Side-chain changes in a minibinder against a bacterial GCN5 N-acetyltransferase

The surface that this binder covers on its target, a bacterial GCN5 N-acetyltransferase, has three parts. One is a helical face where alanine and leucine side chains lie among glutamates. Another is a stretch of strands bearing aromatic and aliphatic residues, and the third is a loop containing proline and arginines. The binder, 78 residues long, meets them with an extended N-terminal loop and two helices.

The target sequence is: MPSPFPASSQHLLYFPVEESDFDELLSVYNSNPDYMEYAYGKREVTVQTVESDHAENLAMEDSYSILLRSRSTRDLVGIAQFILRNPRDGNPWLGLIMLHKDHQGKGYAQHFLDTLIAWYKENGYTSLHLGVLDKNRGVVPFYEKCGFRVYEERMTEKLGLVICMAYDIK

The starting binder sequence is: MLLLLGRFHAQYAPLYDDDPDGEGELAYRALIQAAQDYVEARARGDRRASAYLSRMRQDRRHFRRLLREARERRERRR

Predicted complex (target, then binder):
Amino acid sequence: MPSPFPASSQHLLYFPVEESDFDELLSVYNSNPDYMEYAYGKREVTVQTVESDHAENLAMEDSYSILLRSRSTRDLVGIAQFILRNPRDGNPWLGLIMLHKDHQGKGYAQHFLDTLIAWYKENGYTSLHLGVLDKNRGVVPFYEKCGFRVYEERMTEKLGLVICMAYDIK
Amino acid sequence: MLLLLGRFHAQYAPLYDDDPDGEGELAYRALIQAAQDYVEARARGDRRASAYLSRMRQDRRHFRRLLREARERRERRR
């Protein structure tokens, strides 16, 4: 059984998502209208979308859904969802990381990824996986800079082409 | 840099060559619905929330059994 995910890191505070957080999270979702269109087919979503994503993650065994808040301001920076064992391939996966638009481009995502990878490493994992929607492929260079590599491109019925990437944890 | 990361739905909707009757896809859809029902019951304070949780856990066991069987069929192929 893994150690608890940390409550904080140098720049972020981490809280389990609770149902009372959904309204605040909705502003994070809707601050990203292009991604809302890519993933959900519309530029603005409702709280039901936030709830559905939470439920889908909760359906997986050993799943995590966490708020990211700025250590300095306590502002909601974003949300991350990850699991220890994807039923498709048995690997750990980052299922979602989404930052509020006002907090993008400030190093928060890389900082979170470093913390997440360290946590997986401490718990004996040797890889971390994620998927990038083809329409959102502009983020692939960011993940490559973070040490992820493309290993598969998979056509899906609902989301089209998905670019699968993996980080090798040494 | 735009650092919005997308949700990879394929991690939750296993697509297997060995799902000939669509049982895996149906079991996955049922599990997601049961998880949604549980989250909604909790949000409204429904006193039956524990029954919804038990239903979700049952559907998850069924789905994982189908996945294991599908993996075993793939391993038997040439």

All structures and effects described here come from computation, and none has been measured in an experiment. Each mutant is made from the baseline, meaning the best design so far, and is compared with it. Changes are always in the binder.

The first mutant, A35Y/V39K, alters the binder's first helix, where Ala35 rests against target Ala55 and Ala59, and Val39 sits among target Phe22, Glu51, His54 and Ala55. Predicted affinity decreases sharply, and the binder can no longer be placed reliably on the target. The tyrosine is probably too large for its space, and the lysine may bring a charge into a partly buried site. Either could account for the loss.

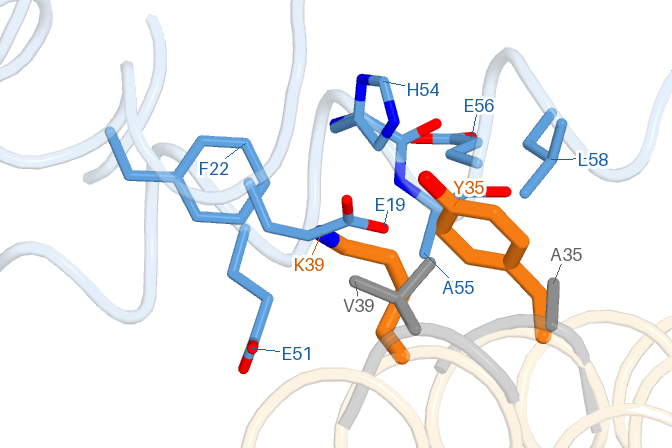
A35Y and V39K are overlaid on the baseline pose near target Phe22, Glu51, His54 and Ala55, with old side chains in gray, new ones in orange and target residues in blue. These views use one predicted model apiece and draw its polar contacts as dashes; only those that persist from model to model count as bonds in the text.

Y12I/F63G replaces two aromatic binder residues, Tyr12 in the loop and Phe63 in the second helix, neither of which touches the target consistently. This is a much poorer predicted binder, with no dependable model of the complex. The starting contacts do not explain the result, although the rings may support the binder's own fold, and glycine tends to destabilize a helix.

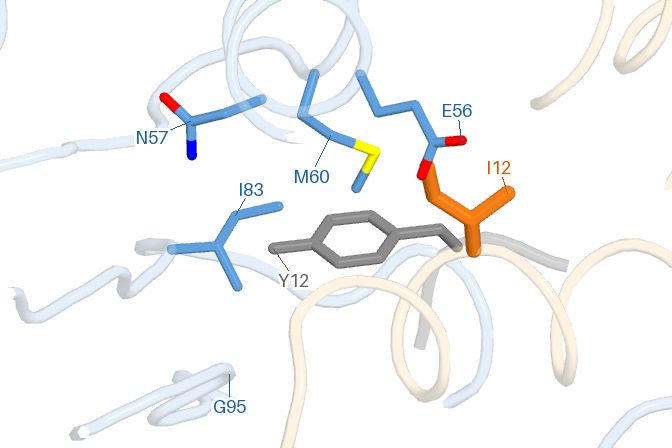
Y12I is shown with target Asn57, Met60 and Ile83.

The single change L31Q falls in the first helix, where the leucine lies against target Ala59. Predicted affinity is far lower, and no clear binding arrangement emerges. Glutamine is not very different from leucine in size, so the likely cause is its polar amide, which is costly to remove from water and gains little from a neighboring methyl group.

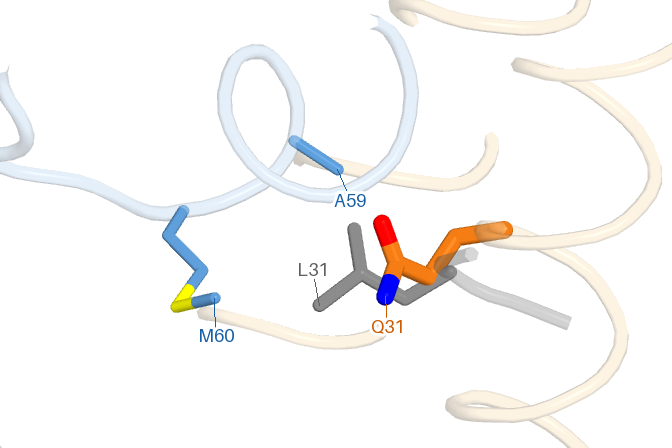
L31Q appears beside target Ala59 and Met60.

In Y28I/A35G, the first helix gives up a tyrosine that hydrogen bonds to target Glu56 and the alanine that meets target Ala55 and Ala59. There is a large decrease in predicted affinity, and the binder's position becomes uncertain. Isoleucine cannot supply the hydrogen bond, while glycine removes a packing methyl group and loosens the helix. Both effects may contribute.

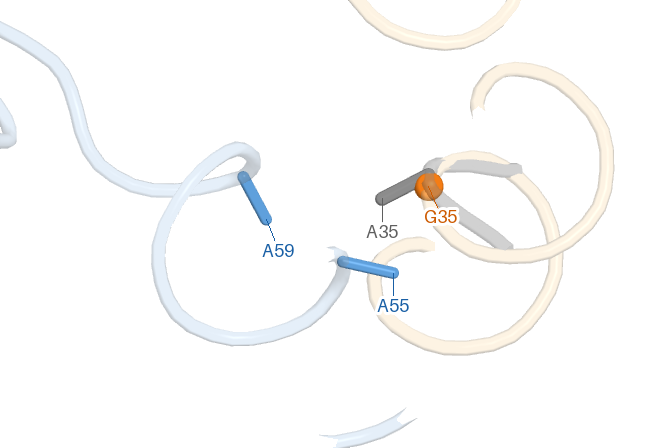
A35G is overlaid on the baseline pose opposite target Ala55 and Ala59.

L4M/R42E changes binder Leu4, a loop residue that only grazes target side chains such as Tyr35 and Met98, and binder Arg42, which forms a salt bridge from the first helix to target Glu19. Predicted affinity is much lower, and the model is too uncertain to assign new contacts. The charge reversal is the more plausible cause, since it would turn attraction into repulsion, but the methionine is not tested separately.

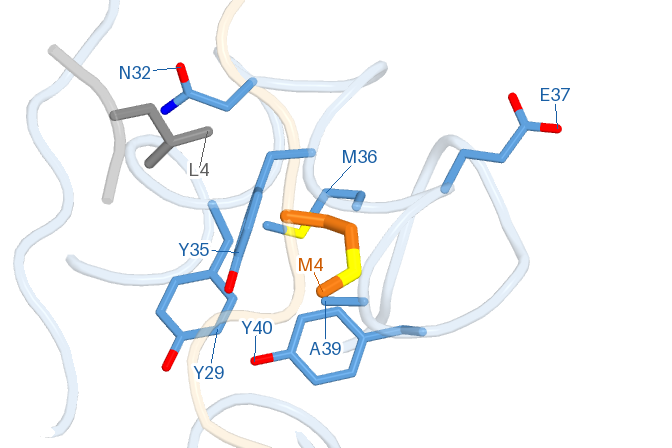
L4M is overlaid on the baseline pose near target Asn32, Tyr35 and Tyr40.

The mutant A10K/E40L involves binder Ala10, which lightly touches target Arg88, and binder Glu40, which lies near the like charge of target Glu51. Predicted affinity is essentially unchanged, so the starting design remains the baseline. Neither new side chain makes a lasting contact. Removing the acid at position 40 seems to bring little, unless the lysine offsets a benefit.

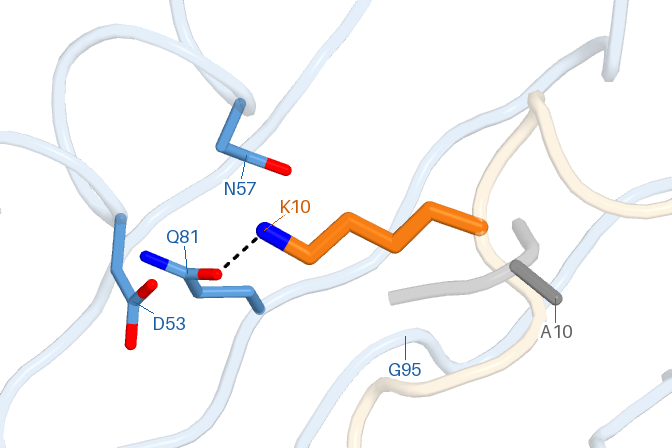
A10K is shown with target Asp53, Asn57, Gln81 and Gly95.

Both changes in L4F/Q11N lie in the binder's loop. Leu4 has only glancing contacts, and Gln11 brushes target Asn86 and Pro87. The mutant is neither a better nor a poorer predicted binder and is not kept. The phenylalanine packs against target Asn32, Tyr35, Met98 and Gln104, while the asparagine skims target Asn86 and Arg88. Closer packing by a larger ring apparently need not yield a net gain.

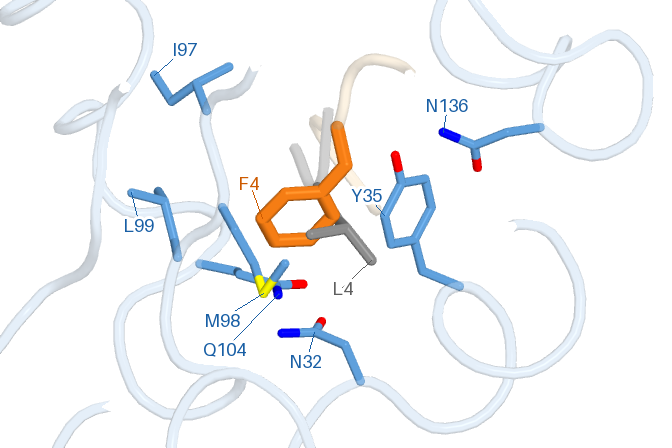
L4F is drawn among target Asn32, Tyr35, Met98 and Gln104.

Y16S/E40L replaces the binder's loop residue Tyr16, which hydrogen bonds to the backbone of target Pro87 and Arg88, and again removes the acid near target Glu51. Predicted affinity stays about level, and the baseline stands. Neither replacement holds a contact with the target, and binder Val39 loses touch with target Glu51. The tyrosine's hydrogen bonding appears dispensable here, perhaps because water can serve the same backbone groups.

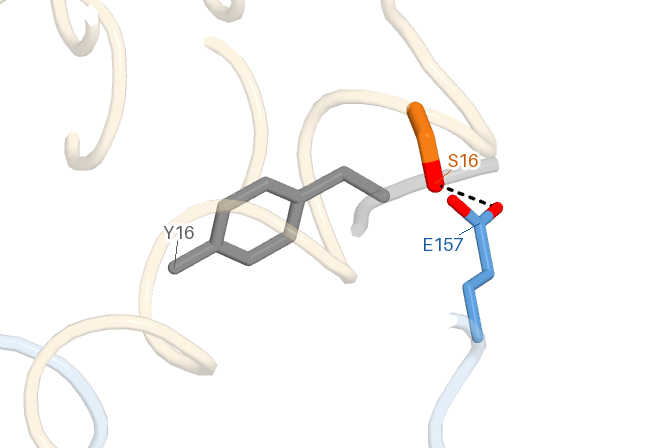
Y16S is shown with target Glu157.

In F8A/Q36D, the affected binder residues are Phe8, a loop residue lying against target Trp93, and Gln36, which meets target Ala55 from the first helix. Predicted affinity decreases greatly, leaving no trustworthy picture of the complex. Alanine would forfeit the aromatic packing, and aspartate would add negative charge beside an acidic target helix. Their shares of the loss cannot be separated.

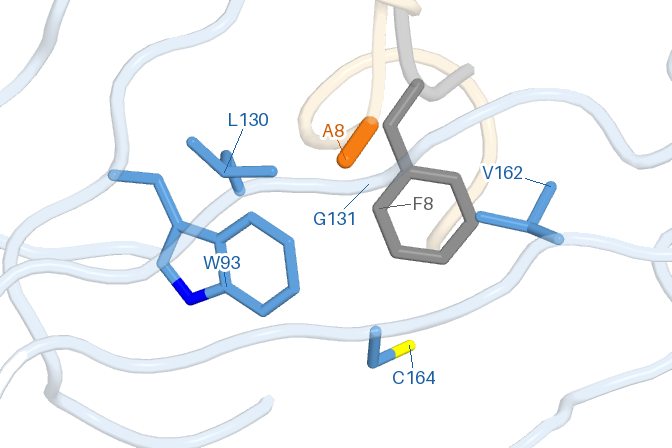
F8A appears with target Trp93, Gly131 and Val162.

A35Y is next made alone, replacing the methyl group that faces target Ala55 and Ala59. The result is a far poorer predicted binder that cannot be positioned with confidence. The tyrosine therefore does this damage without the lysine that accompanied it earlier. The binder and target helices probably approach too closely here to admit a ring.

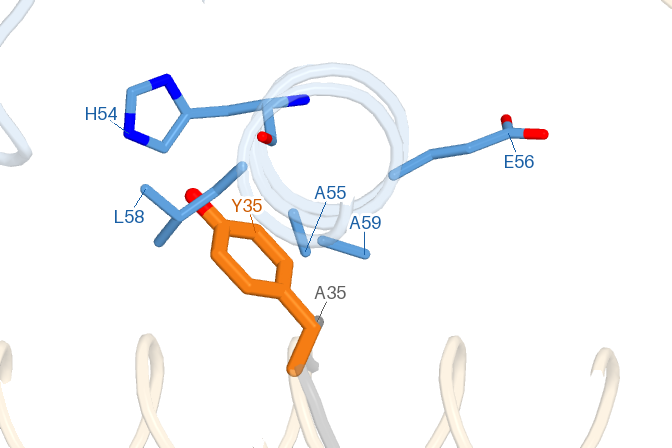
A35Y is overlaid on the baseline pose near target Ala55, Leu58 and Ala59.

Q36L changes the neighboring binder residue, a glutamine in contact with target Ala55. Predicted affinity increases, and this mutant becomes the baseline. The leucine keeps that contact and also packs against target Glu51. A nonpolar side chain likely suits the alanine methyl group and the hydrocarbon portion of the glutamate better than an amide does, which is also consistent with the loss in the mutant carrying aspartate here.

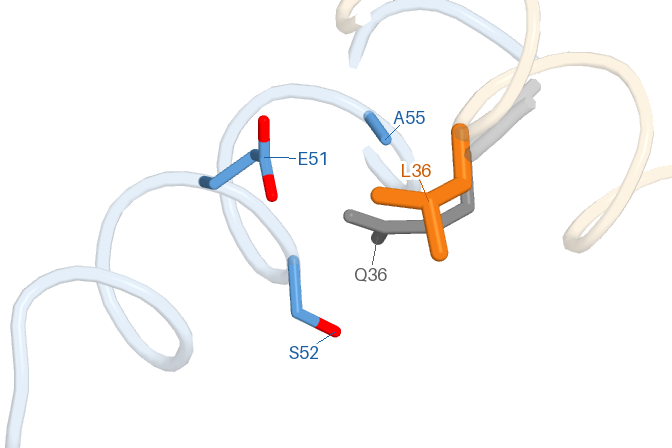
Q36L is drawn beside target Glu51, Ser52 and Ala55.

On the new baseline, A10W/R42N replaces binder Ala10, now resting against target Arg88, and binder Arg42, still paired with target Glu19. Predicted affinity is far lower, and no reliable complex is obtained. Asparagine is short and neutral and cannot preserve the salt bridge, although crowding of the loop by tryptophan could also be responsible.

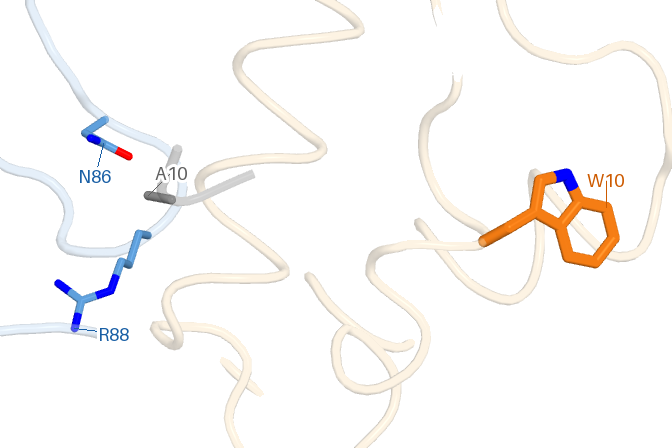
A10W is overlaid on the baseline pose near target Asn86 and Arg88.

G6S/R42N combines the same arginine replacement with a change at binder Gly6, whose backbone hydrogen bonds to that of target Gly95. Again predicted affinity decreases steeply, and the binding geometry is unresolved. Every mutant lacking Arg42 has now suffered a large loss, which suggests that its salt bridge matters. Each carries a second change, however, and here serine may disturb a backbone conformation that glycine allows.

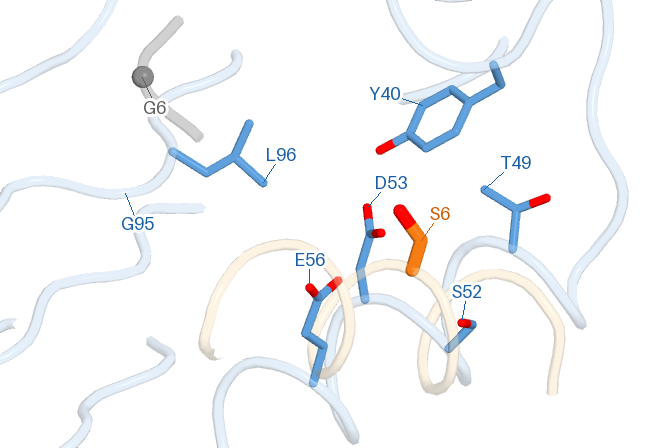
G6S is overlaid on the baseline pose near target Asp53, Gly95 and Leu96.

E40R/R64E reverses a charge on each binder helix. Glu40 lies against target Glu51, while Arg64 forms a salt bridge with target Glu61 but also sits near target Arg85. Predicted affinity is higher, and both changes join Q36L in the baseline. The new Arg40 forms a salt bridge with target Glu51, which binder Val39 ceases to touch. The new Glu64 escapes repulsion from target Arg85 but now faces a like charge in target Glu61. Position 40 is thus the likelier source of the gain, and the neutral results with leucine there suggest that creating an attraction counts for more than removing a repulsion.

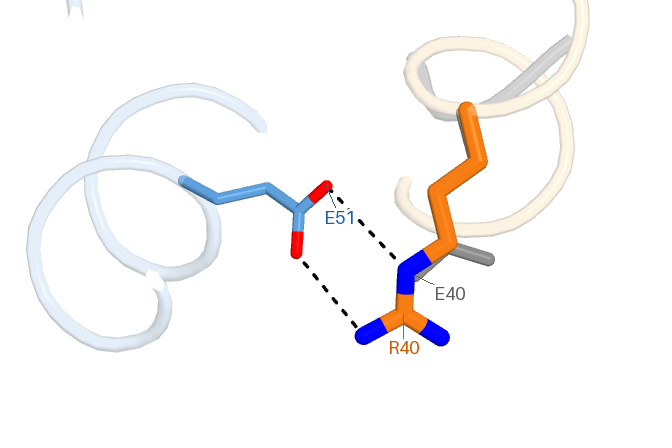
E40R is shown next to target Glu51.

V39E/R60V alters binder Val39, which nestles among target Glu19, Phe22, His54 and Ala55, and binder Arg60 in the second helix. The arginine hydrogen bonds to the backbone of target Leu58 and Ala59 and lies along target Met60 and Glu61. This mutant is a much poorer predicted binder, with no well-defined placement. Glutamate probably fits badly in a partly nonpolar site bordered by acid, and a valine side chain cannot replace the arginine's hydrogen bonds.

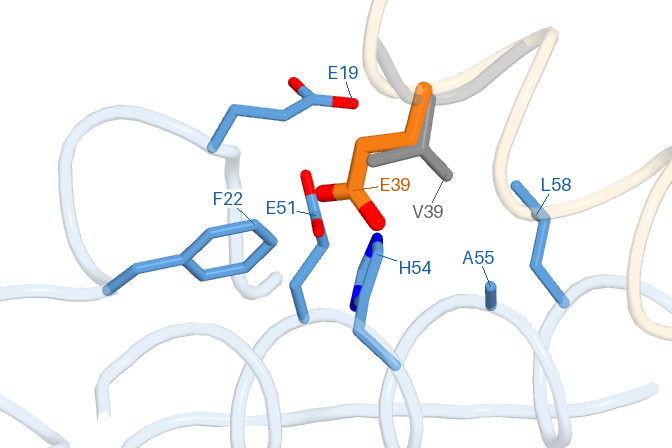
V39E is overlaid on the baseline pose among target Glu19, Phe22, His54 and Ala55.

D17E/L67M changes binder Asp17, a loop residue with no persistent target contact, and binder Leu67, which touches target Pro87 from the second helix. Predicted affinity increases, and both changes are kept. The glutamate likewise finds no steady partner, and the methionine still meets the proline. Elsewhere, binder Leu5, Tyr12 and Leu15 gain contacts with target Ile97, Ile83 and Arg154, respectively, while binder Leu2 leaves target Ala109 and Phe142, and binder Leu3 leaves target Asn32. The loop may be settling differently, but contacts at the changed positions do not explain the gain.

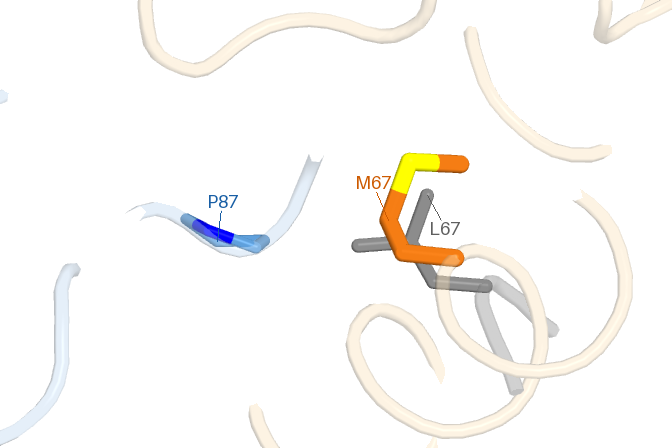
L67M appears beside target Pro87.

The best design of the series carries D17E/Q36L/E40R/R64E/L67M. Its predicted affinity is far higher than that of the start, and its complex is modelled with confidence. In this model, binder Glu64 forms a salt bridge with target Arg85, so that reversal may contribute as well.

The final sequence is: MLLLLGRFHAQYAPLYEDDPDGEGELAYRALIQAALDYVRARARGDRRASAYLSRMRQDRRHFERLMREARERRERRR

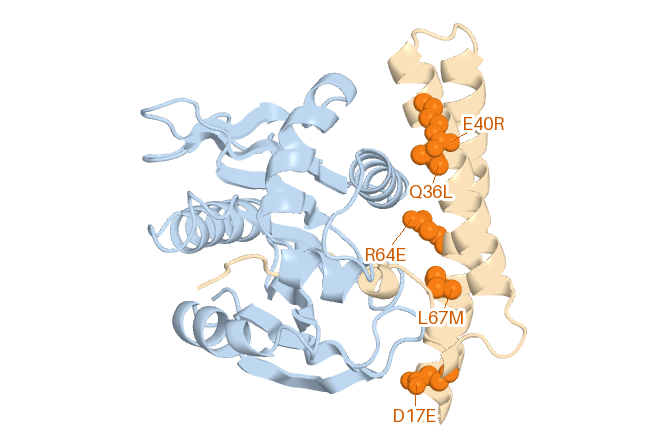
The whole final complex shows the target in pale blue and the binder in pale orange, with side chains that differ from the start as orange spheres.

Against this target, the predictions favor a first helix with a closely fitted nonpolar face: leucine at binder positions 31 and 36, alanine at 35 and valine at 39, covering the patch around target Ala55 and Ala59. Around that face they favor arginines at binder positions 40 and 42, opposite target Glu51 and Glu19, along with hydrogen bond donors at 28 and 60. In the best model, the binder's loop keeps Gly6 and sets Phe8 against target Trp93, while its second helix places Phe63 and Met67 on target Pro87. Only positions 31, 35 and 36 are tested by single changes, so the other preferences are less certain.

The clearest things to avoid are a bulky ring at binder position 35 and a polar side chain at 31. The paired changes also argue against charge at 39, an acid at 36, glycine within the helices and loss of Arg42. Binder positions 4, 11 and 16 appear more tolerant, each accepting a substitution with little effect on predicted affinity.